# Designing a minibinder for a CAP domain-containing protein

The target is a CAP domain-containing protein from Hyphomicrobiales.

Target sequence: MMRHILSVAALLAAGTLAACGPTSPEKPAFYVDMSSPGARFDAVSARDMINAYRIKEGLPAVNLDPALTAAAEQESIIVSRRAASTGKVTPDNDLEAKVRAAGYPVGGMRRNVSAGYYTIAEAFSGWRESDQHRRTLLMEDATDMGIAAIHQPRAKYKVYWTLIMARREK

Starting binder: MEKLTLEQELILDFIDVEEKLIEKAREKYRKKYPDDKSVQKEVERHFEYAKEHRFPSFENDENEDGVLIYERR

The predicted pose of the binder on its target:
């Protein structure tokens, strides 16, 4: 008599609920492609990477600052829009004034503007190999940083980066 | 002196270093954490990405405004 029941697929449904583990080793944030749809930039991981290099070079770690990060984001938006409309990658002339207006009391500041890196690992490598950009990473008296990456699909270089290293007045 | 986290150590040992050094670093972490599957998995991911995603410094150019530009091929 018919006692064979098609029930082989029923066992798969119970396993999916157990897959909600708290953590698993994901792709390191440093290799996330910022030109990918839905990519989110991890500024905390970028700070930790920059601080690794600073500590190795005998400098103190810096803090991630919300005002500097917002200013870095706005600059990368401006730079990426200029690149899309003009083809030129041109920094914002008024960045320091805008940072002061945002309430950060600038005692000193350096900036890196870059384009064409898709990951923070690429940007970090490029910055370490350029004397001027390396000096920004290693700003001796910096206490704070801000960093952003903006994906602009209509611009030639796709991903536009701003790093700000700064210290407060006094 | 501040101490590096494991992730910071992996960053410095694998990102943009000579190939012979990434193999040495891989072995270092295998010996240091022989029974830690999570660390071994993280080390292997860093190693494989470092092998596949090495980018020579000669591909970066500064434009007239001091912007560092990476020309992709």
């Amino acid at each position: 008599m018919m006692r064979h029941i098609l029930s082989v697929a029923a066992l798969l449904a119970a396993g999916t609920l157990a897959a909600c583990g708290p953590t698993s080793p994901e792709k390191p944030a440093f290799y996330v492609d910022m030109s990918s749809p839905g990519a989110r930039f991890d500024a905390v991981s970028a700070r930790d990477m920059i601080n690794a290099y600073r500590i190795k070079e005998g400098l103190p770690a810096v803090n991630l600052d919300p005002a500097l990060t917002a200013a870095a984001e706005q600059e990368s938006i401006i730079v990426s829009r200029r690149a899309a409309s003009t083809g030129k990658v041109t920094p914002d002339n008024d960045l320091e004034a805008k940072v002061r207006a945002a309430g950060y009391p600038v005692g000193g500041m350096r900036r890196n503007v870059s384009a064409g890196y898709y990951t923070i690992a690429e940007a970090f490598s490029g910055w370490r190999e350029s004397d001027q950009h390396r000096r920004t990473l290693l700003m001796e008296d910096a206490t704070d940083m801000g960093i952003a990456a903006i994906h602009q699909p209509r611009a030639k270089y796709k991903v536009y980066w701003t790093l700000i290293m700064a210290r407060r007045e006094k | 002196m501040e101490k590096l986290t494991l992730e910071q150590e992996l960053i410095l040992d694998f990102i943009d270093v000579e190939e012979k050094l990434i193999e040495k670093a891989r072995e270092k972490y295998r010996k240091k954490y022989p029974d830690d599957k999570s660390v071994q998995k993280e080390v292997e991911r860093h190693f494989e990405y470092a092998k596949e995603h090495r980018f020579p410094s000669f591909e970066n150019d500064e434009n007239e405004d001091g912007v560092l530009i990476y020309e992709r091929r």

All structures here, and all verdicts on whether binding rises, falls or holds, are computed rather than measured.

## Around the target's Ser125 and Ile55

Q: Binder Asp16 hydrogen-bonds to target Ser125 and lies near Glu129, while binder His46 grazes target Phe30. What follows from swapping Asp16 to Gly and His46 to Tyr?

A: The modelled interface improves, and this variant becomes the parent. Gly16 bonds to Ser125 through its backbone, while Tyr46 makes no lasting target contact. Removing an acid from beside Glu129 plausibly relieves repulsion, though neither swap is tested alone.

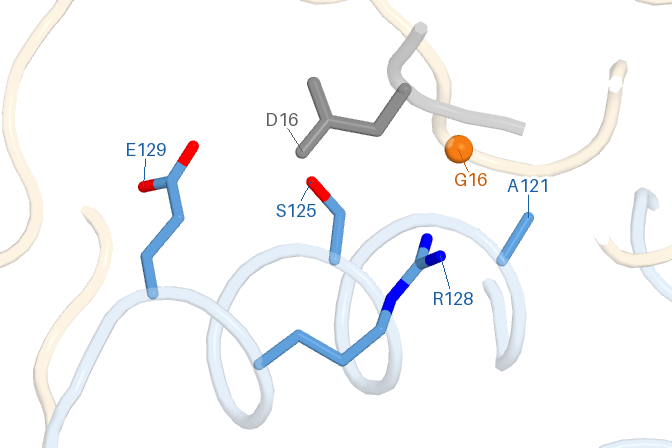
Asp16 to Gly near target Ser125, Arg128 and Glu129, with the old side chain gray, the new one orange and target residues blue. Only one of the repeated predictions is pictured each time, with dashes for its possible hydrogen bonds; only those that persist from model to model count as bonds in the text.

Q: Binder Leu4 rests against target Ala52, Ile55 and Lys56. How does Leu4 to Trp fare?

A: It is predicted to weaken binding, so Leu4 stays. Tryptophan keeps Ile55 and Lys56 but loses Ala52, suggesting that its broad ring fits this helix surface less closely.

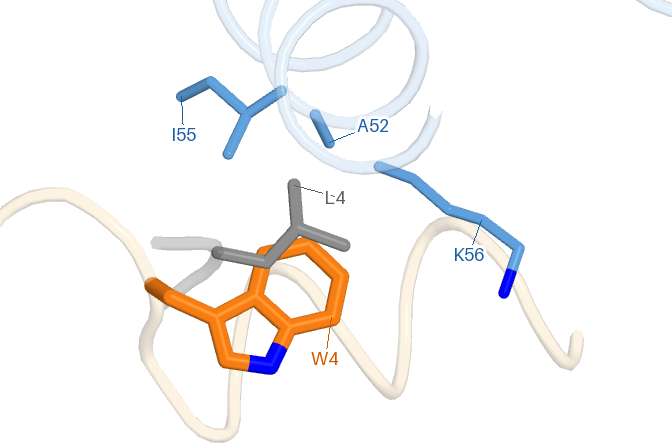
Leu4 to Trp beside target Ala52, Ile55 and Lys56.

Q: Binder Phe55 lies against target Glu122 and Ser125, while binder Ser57 and Phe58 have no stable target contacts. What about Phe55 to Tyr, Ser57 to Gly and Phe58 to Lys?

A: Predicted binding strengthens, and all three carry forward. Tyr55 retains Ser125, Gly57 brushes Ser125 and Glu129, and Lys58 settles against Glu129. A positive side chain should suit that acid, but the credit belongs to the group.

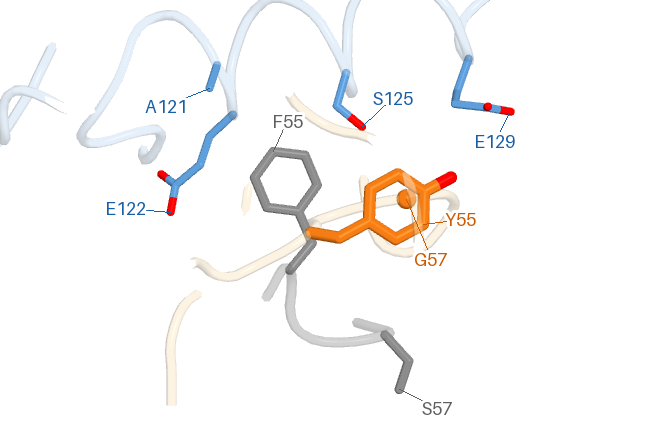
Phe55 to Tyr and Ser57 to Gly near target Glu122, Ser125 and Glu129.

Q: Binder Glu2 leans on target Ile55, binder Arg54 skims target Glu122, and binder Asn63 bonds to target Val89's backbone. What do Glu2 to Lys, Arg54 to Asn and Asn63 to Lys do?

A: The modelled interface deteriorates, and the parent stands. Lys2 only grazes Ile55, Asn54 has no steady partner, and Lys63 gives up the Val89 bond. Binder Asn60 also loses target Tyr117, so lost hydrogen bonds may be responsible.

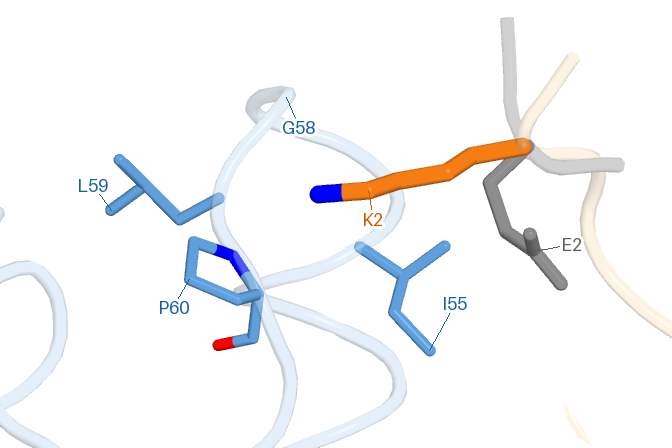
Glu2 to Lys near target Ile55, Gly58, Leu59 and Pro60.

Q: With binder Glu2 still against target Ile55, what does Glu2 to Ser do alone?

A: Predicted binding is essentially unchanged, and Glu2 is retained. Serine hardly reaches Ile55, so this contact seems dispensable, and the preceding loss more likely arose at position 54 or 63.

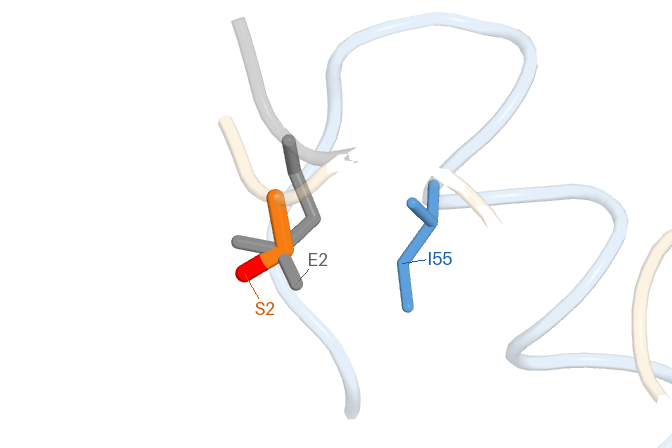
Glu2 to Ser beside target Ile55.

## The Tyr31 loop and its neighbours

Q: Binder Gly16 makes backbone bonds to target Ser125 and Arg128. Binder Tyr49 covers target Glu26, Lys27, Pro28 and Tyr31, and binder Gly57 brushes target Ser125 and Glu129. What comes of Gly16 to Ile, Tyr49 to Glu and Gly57 to Asn?

A: The modelled interface deteriorates sharply, and the variant is dropped. Ile16 loses both bonds, Glu49 keeps only Pro28 and Tyr31, and Asn57 makes no lasting contact. Added bulk may prevent close backbone approach, while glutamate lacks tyrosine's broad packing face.

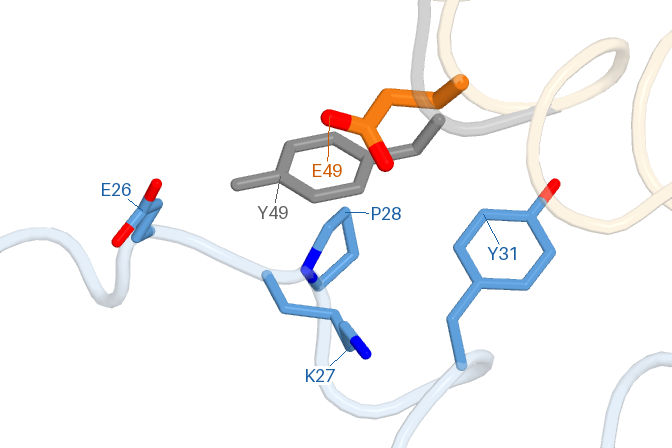
Tyr49 to Glu against target Glu26, Lys27, Pro28 and Tyr31.

Q: Binder His53 sits against target Tyr31. What is the effect of His53 to Gln?

A: This swap is predicted to strengthen binding and gives the new parent. Glutamine still touches Tyr31. Binder Gly57 gains a backbone bond to target Ser125 as Gly16 loses its own, and binder Glu62 loses its bond to target His133. A flexible polar side chain may let the loop resettle, though this exchange of contacts does not clearly explain the gain.

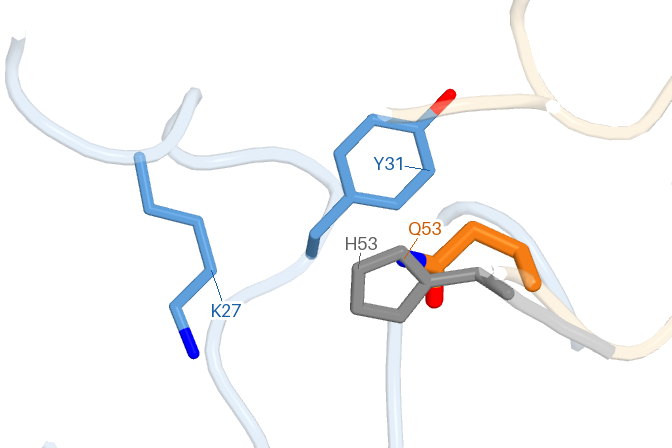
His53 to Gln near target Lys27 and Tyr31.

Q: Binder Gln53 now occupies the spot against target Tyr31. How does Gln53 to Leu compare?

A: Binding is predicted to weaken, so glutamine remains. Leucine adds target Ala121, and binder Gly16 regains its Ser125 bond but loses the one to Arg128. Binder Tyr55 and Gly57 also lose their hold on Ser125. The extra hydrophobic contact apparently comes with a less favorable loop arrangement.

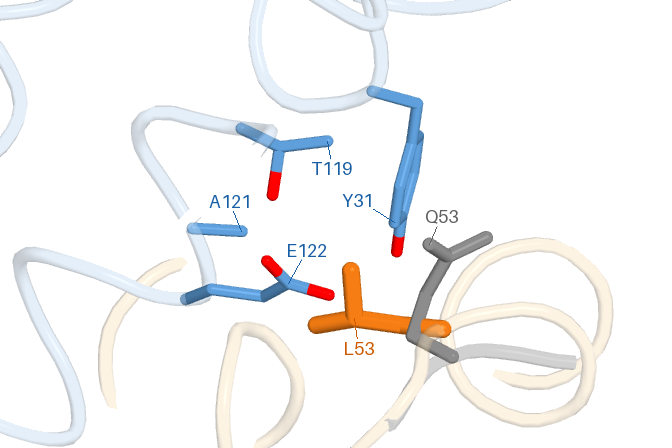
Gln53 to Leu near target Tyr31, Ala121 and Glu122.

## The target's Ser125–His133 stretch and strand edge

Q: Binder Leu4 touches target Ala52, Ile55 and Lys56, and binder Tyr55 touches target Ser125 and bonds to Glu129. Binder Leu68 pairs its backbone with target Val113 and Ala115 and nestles against Trp127, Ser130 and His133. What about Leu4 to Phe, Tyr55 to Ala and Leu68 to Phe?

A: Predicted binding weakens greatly, and none is kept. Phe4 merely grazes Ala52, Ala55 loses the Glu129 bond, and Phe68 keeps the backbone pairing but leaves Trp127. Three separate patches lose contact, and any could contribute.

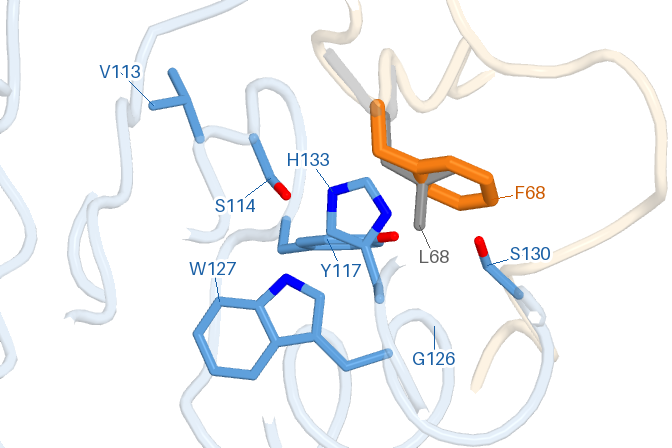
Leu68 to Phe among target Val113, Ala115's neighbour Ser114, Trp127, Ser130 and His133.

Q: Binder Gly16 has a backbone bond to target Arg128, and binder Gln53 touches target Tyr31. What follows Gly16 to Lys with Gln53 to Tyr?

A: The modelled interface deteriorates markedly, leaving the parent in place. Tyr53 adds target Lys27, but Lys16 loses the bond and brings positive charge near Arg128. With arginine and glutamate both nearby, position 16 may suit neither charge, although the tyrosine could share the blame.

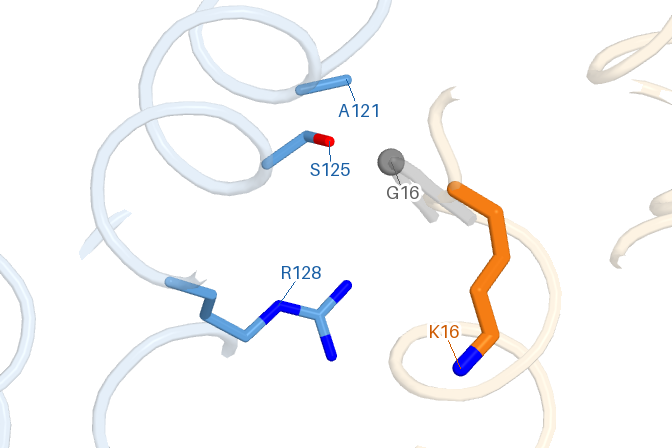
Gly16 to Lys near target Ala121, Ser125 and Arg128.

Q: Binder Glu71 lies against target Tyr157 and hydrogen-bonds to it. What does Glu71 to Gln change?

A: The modelled interface holds about level, and Glu71 stays. Glutamine preserves both interactions, suggesting that shape and hydrogen bonding matter more here than charge.

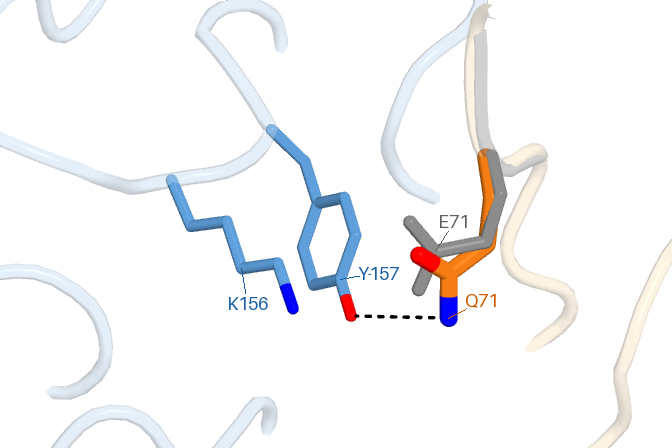
Glu71 to Gln beside target Lys156 and Tyr157.

Q: Binder Leu12 contacts target Ala52, Tyr53 and Lys56. Binder Glu62 skims target Ser130 and His133, which binder Leu68 touches along with Trp127. How do Leu12 to Asn, Glu62 to Val and Leu68 to Phe fare?

A: Together they are predicted to weaken binding and are discarded. Asn12 bonds to Ala52's backbone but loses Tyr53, and Val62 has no steady contact. Phe68 reaches target Tyr117 and Gly126 yet again misses Trp127. The new contacts probably fail to replace the leucines' packing against aromatic rings.

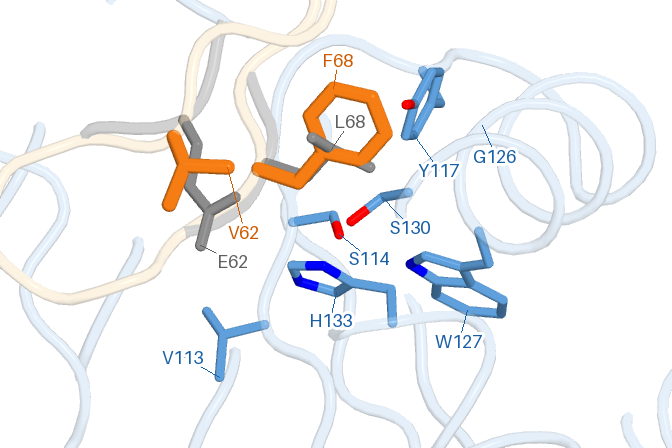
Leu68 to Phe and Glu62 to Val near target Tyr117, Trp127, Ser130 and His133.

Q: Binder Leu68 lies against target Trp127, Ser130 and His133. Binder Arg72 forms a salt bridge with target Glu122, touches Tyr118 and bonds to Gly116's backbone. What happens with Leu68 to Asn and Arg72 to Tyr?

A: The modelled interface deteriorates, so the parent is retained. Asn68 gains bonds to target Tyr117, Gly126 and His133 but loses Trp127 and Ser130, while Tyr72 keeps none of arginine's contacts. Added hydrogen bonds seem not to repay the lost packing and charge pairing.

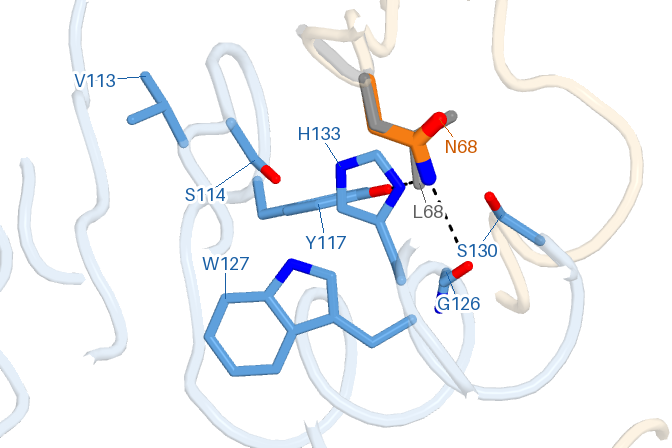
Leu68 to Asn among target Tyr117, Gly126, Trp127 and His133.

Q: Binder Gln8 touches target Ala52. Binder Tyr70 pairs with target Ala115's backbone and rests on Gly116 and Tyr117, and binder Arg72 bridges to target Glu122. What results from Gln8 to Thr, Tyr70 to Met and Arg72 to Leu?

A: Predicted binding weakens steeply, and the variant is set aside. Thr8 and Met70 keep the same partners, but Leu72 has none, and binder Arg54 takes up the salt bridge. Losing Arg72 is a likely cause, though methionine may also pack less well than a ring.

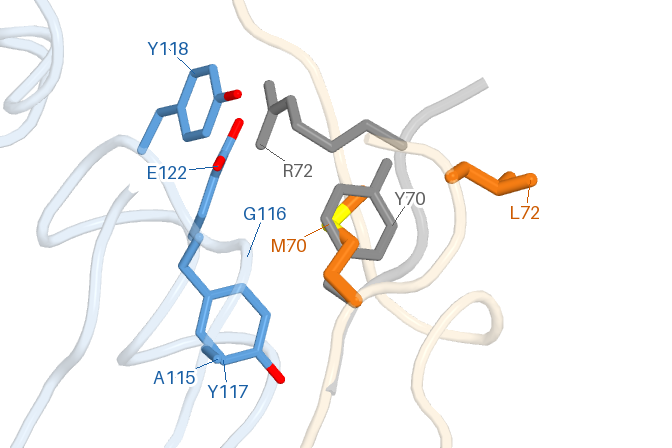
Tyr70 to Met and Arg72 to Leu near target Gly116, Tyr117, Tyr118 and Glu122.

## The Pro25–Tyr31 loop

Q: Binder Phe14 grazes target Tyr31, which binder Gln53 also touches. Binder Tyr49 bonds to target Pro25's backbone and covers Lys27, Pro28 and Tyr31. What about Phe14 to Val, Tyr49 to Asp and Gln53 to Met?

A: The modelled interface deteriorates badly, and the parent stays. Val14 loses contact, Asp49 keeps only Pro28 and Tyr31, and Met53 adds target Ala121. This echoes the earlier acid at 49 and leucine at 53, so both may be unsuitable.

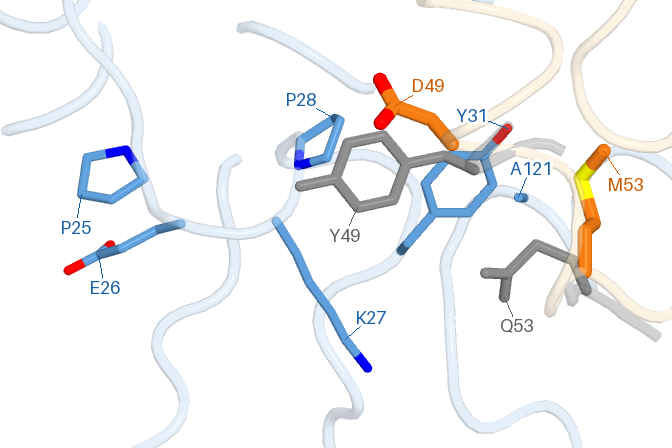
Tyr49 to Asp and Gln53 to Met near target Pro25, Lys27, Pro28, Tyr31 and Ala121.

Q: Binder Arg45 rests against target Pro25. What does Arg45 to Met do?

A: Predicted binding stays much the same, and Arg45 is kept. Methionine makes no stable target contact, so touching Pro25 from here appears to add little.

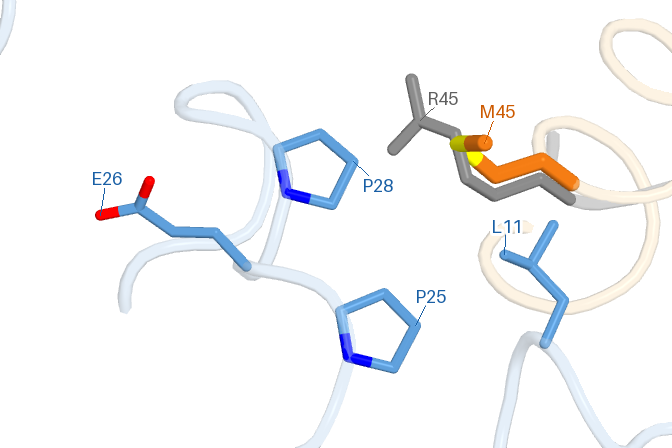
Arg45 to Met near target Pro25, Glu26 and Pro28.

## What the target wants

The best design is the His53 to Gln variant, which also carries Gly16, Tyr46, Tyr55, Gly57 and Lys58. Its modelled interface is far better than the starting one.

Final binder: MEKLTLEQELILDFIGVEEKLIEKAREKYRKKYPDDKSVQKEVERYFEYAKEQRYPGKENDENEDGVLIYERR

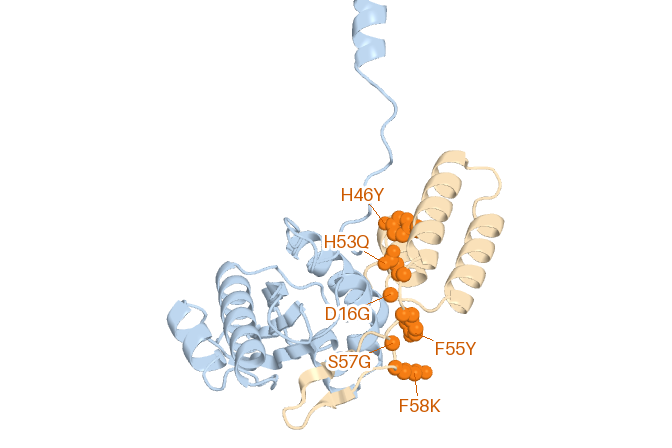
The final complex, with the target pale blue, the binder pale orange and side chains that differ from the start as orange spheres.

The predictions favor a binder strand whose Leu68 and Tyr70 pair with the backbone of target Val113 and Ala115, flanked by hydrophobic Val67 and Ile69. Leucine at 68 reaches target Trp127, and arginine at 72 meets target Glu122. Binder Leu4, Ile11, Leu12 and Ile15 supply aliphatic packing across the target's Ala52 helix and Phe30.

Along the target's Ser125 helix, they favor binder glycines at 16 and 57, with Tyr55 and Lys58 facing target Glu129. Against target Tyr31, they favor a broad tyrosine at binder position 49 and a flexible, polar glutamine at 53. Positions 2, 45 and 71 tolerate the single swaps tried.

The clearest things to avoid are tryptophan at binder position 4 and leucine at 53, each tested alone. Grouped swaps also argue, less firmly, against bulk or charge at 16, acids at 49, phenylalanine or asparagine at 68, and removing Arg72.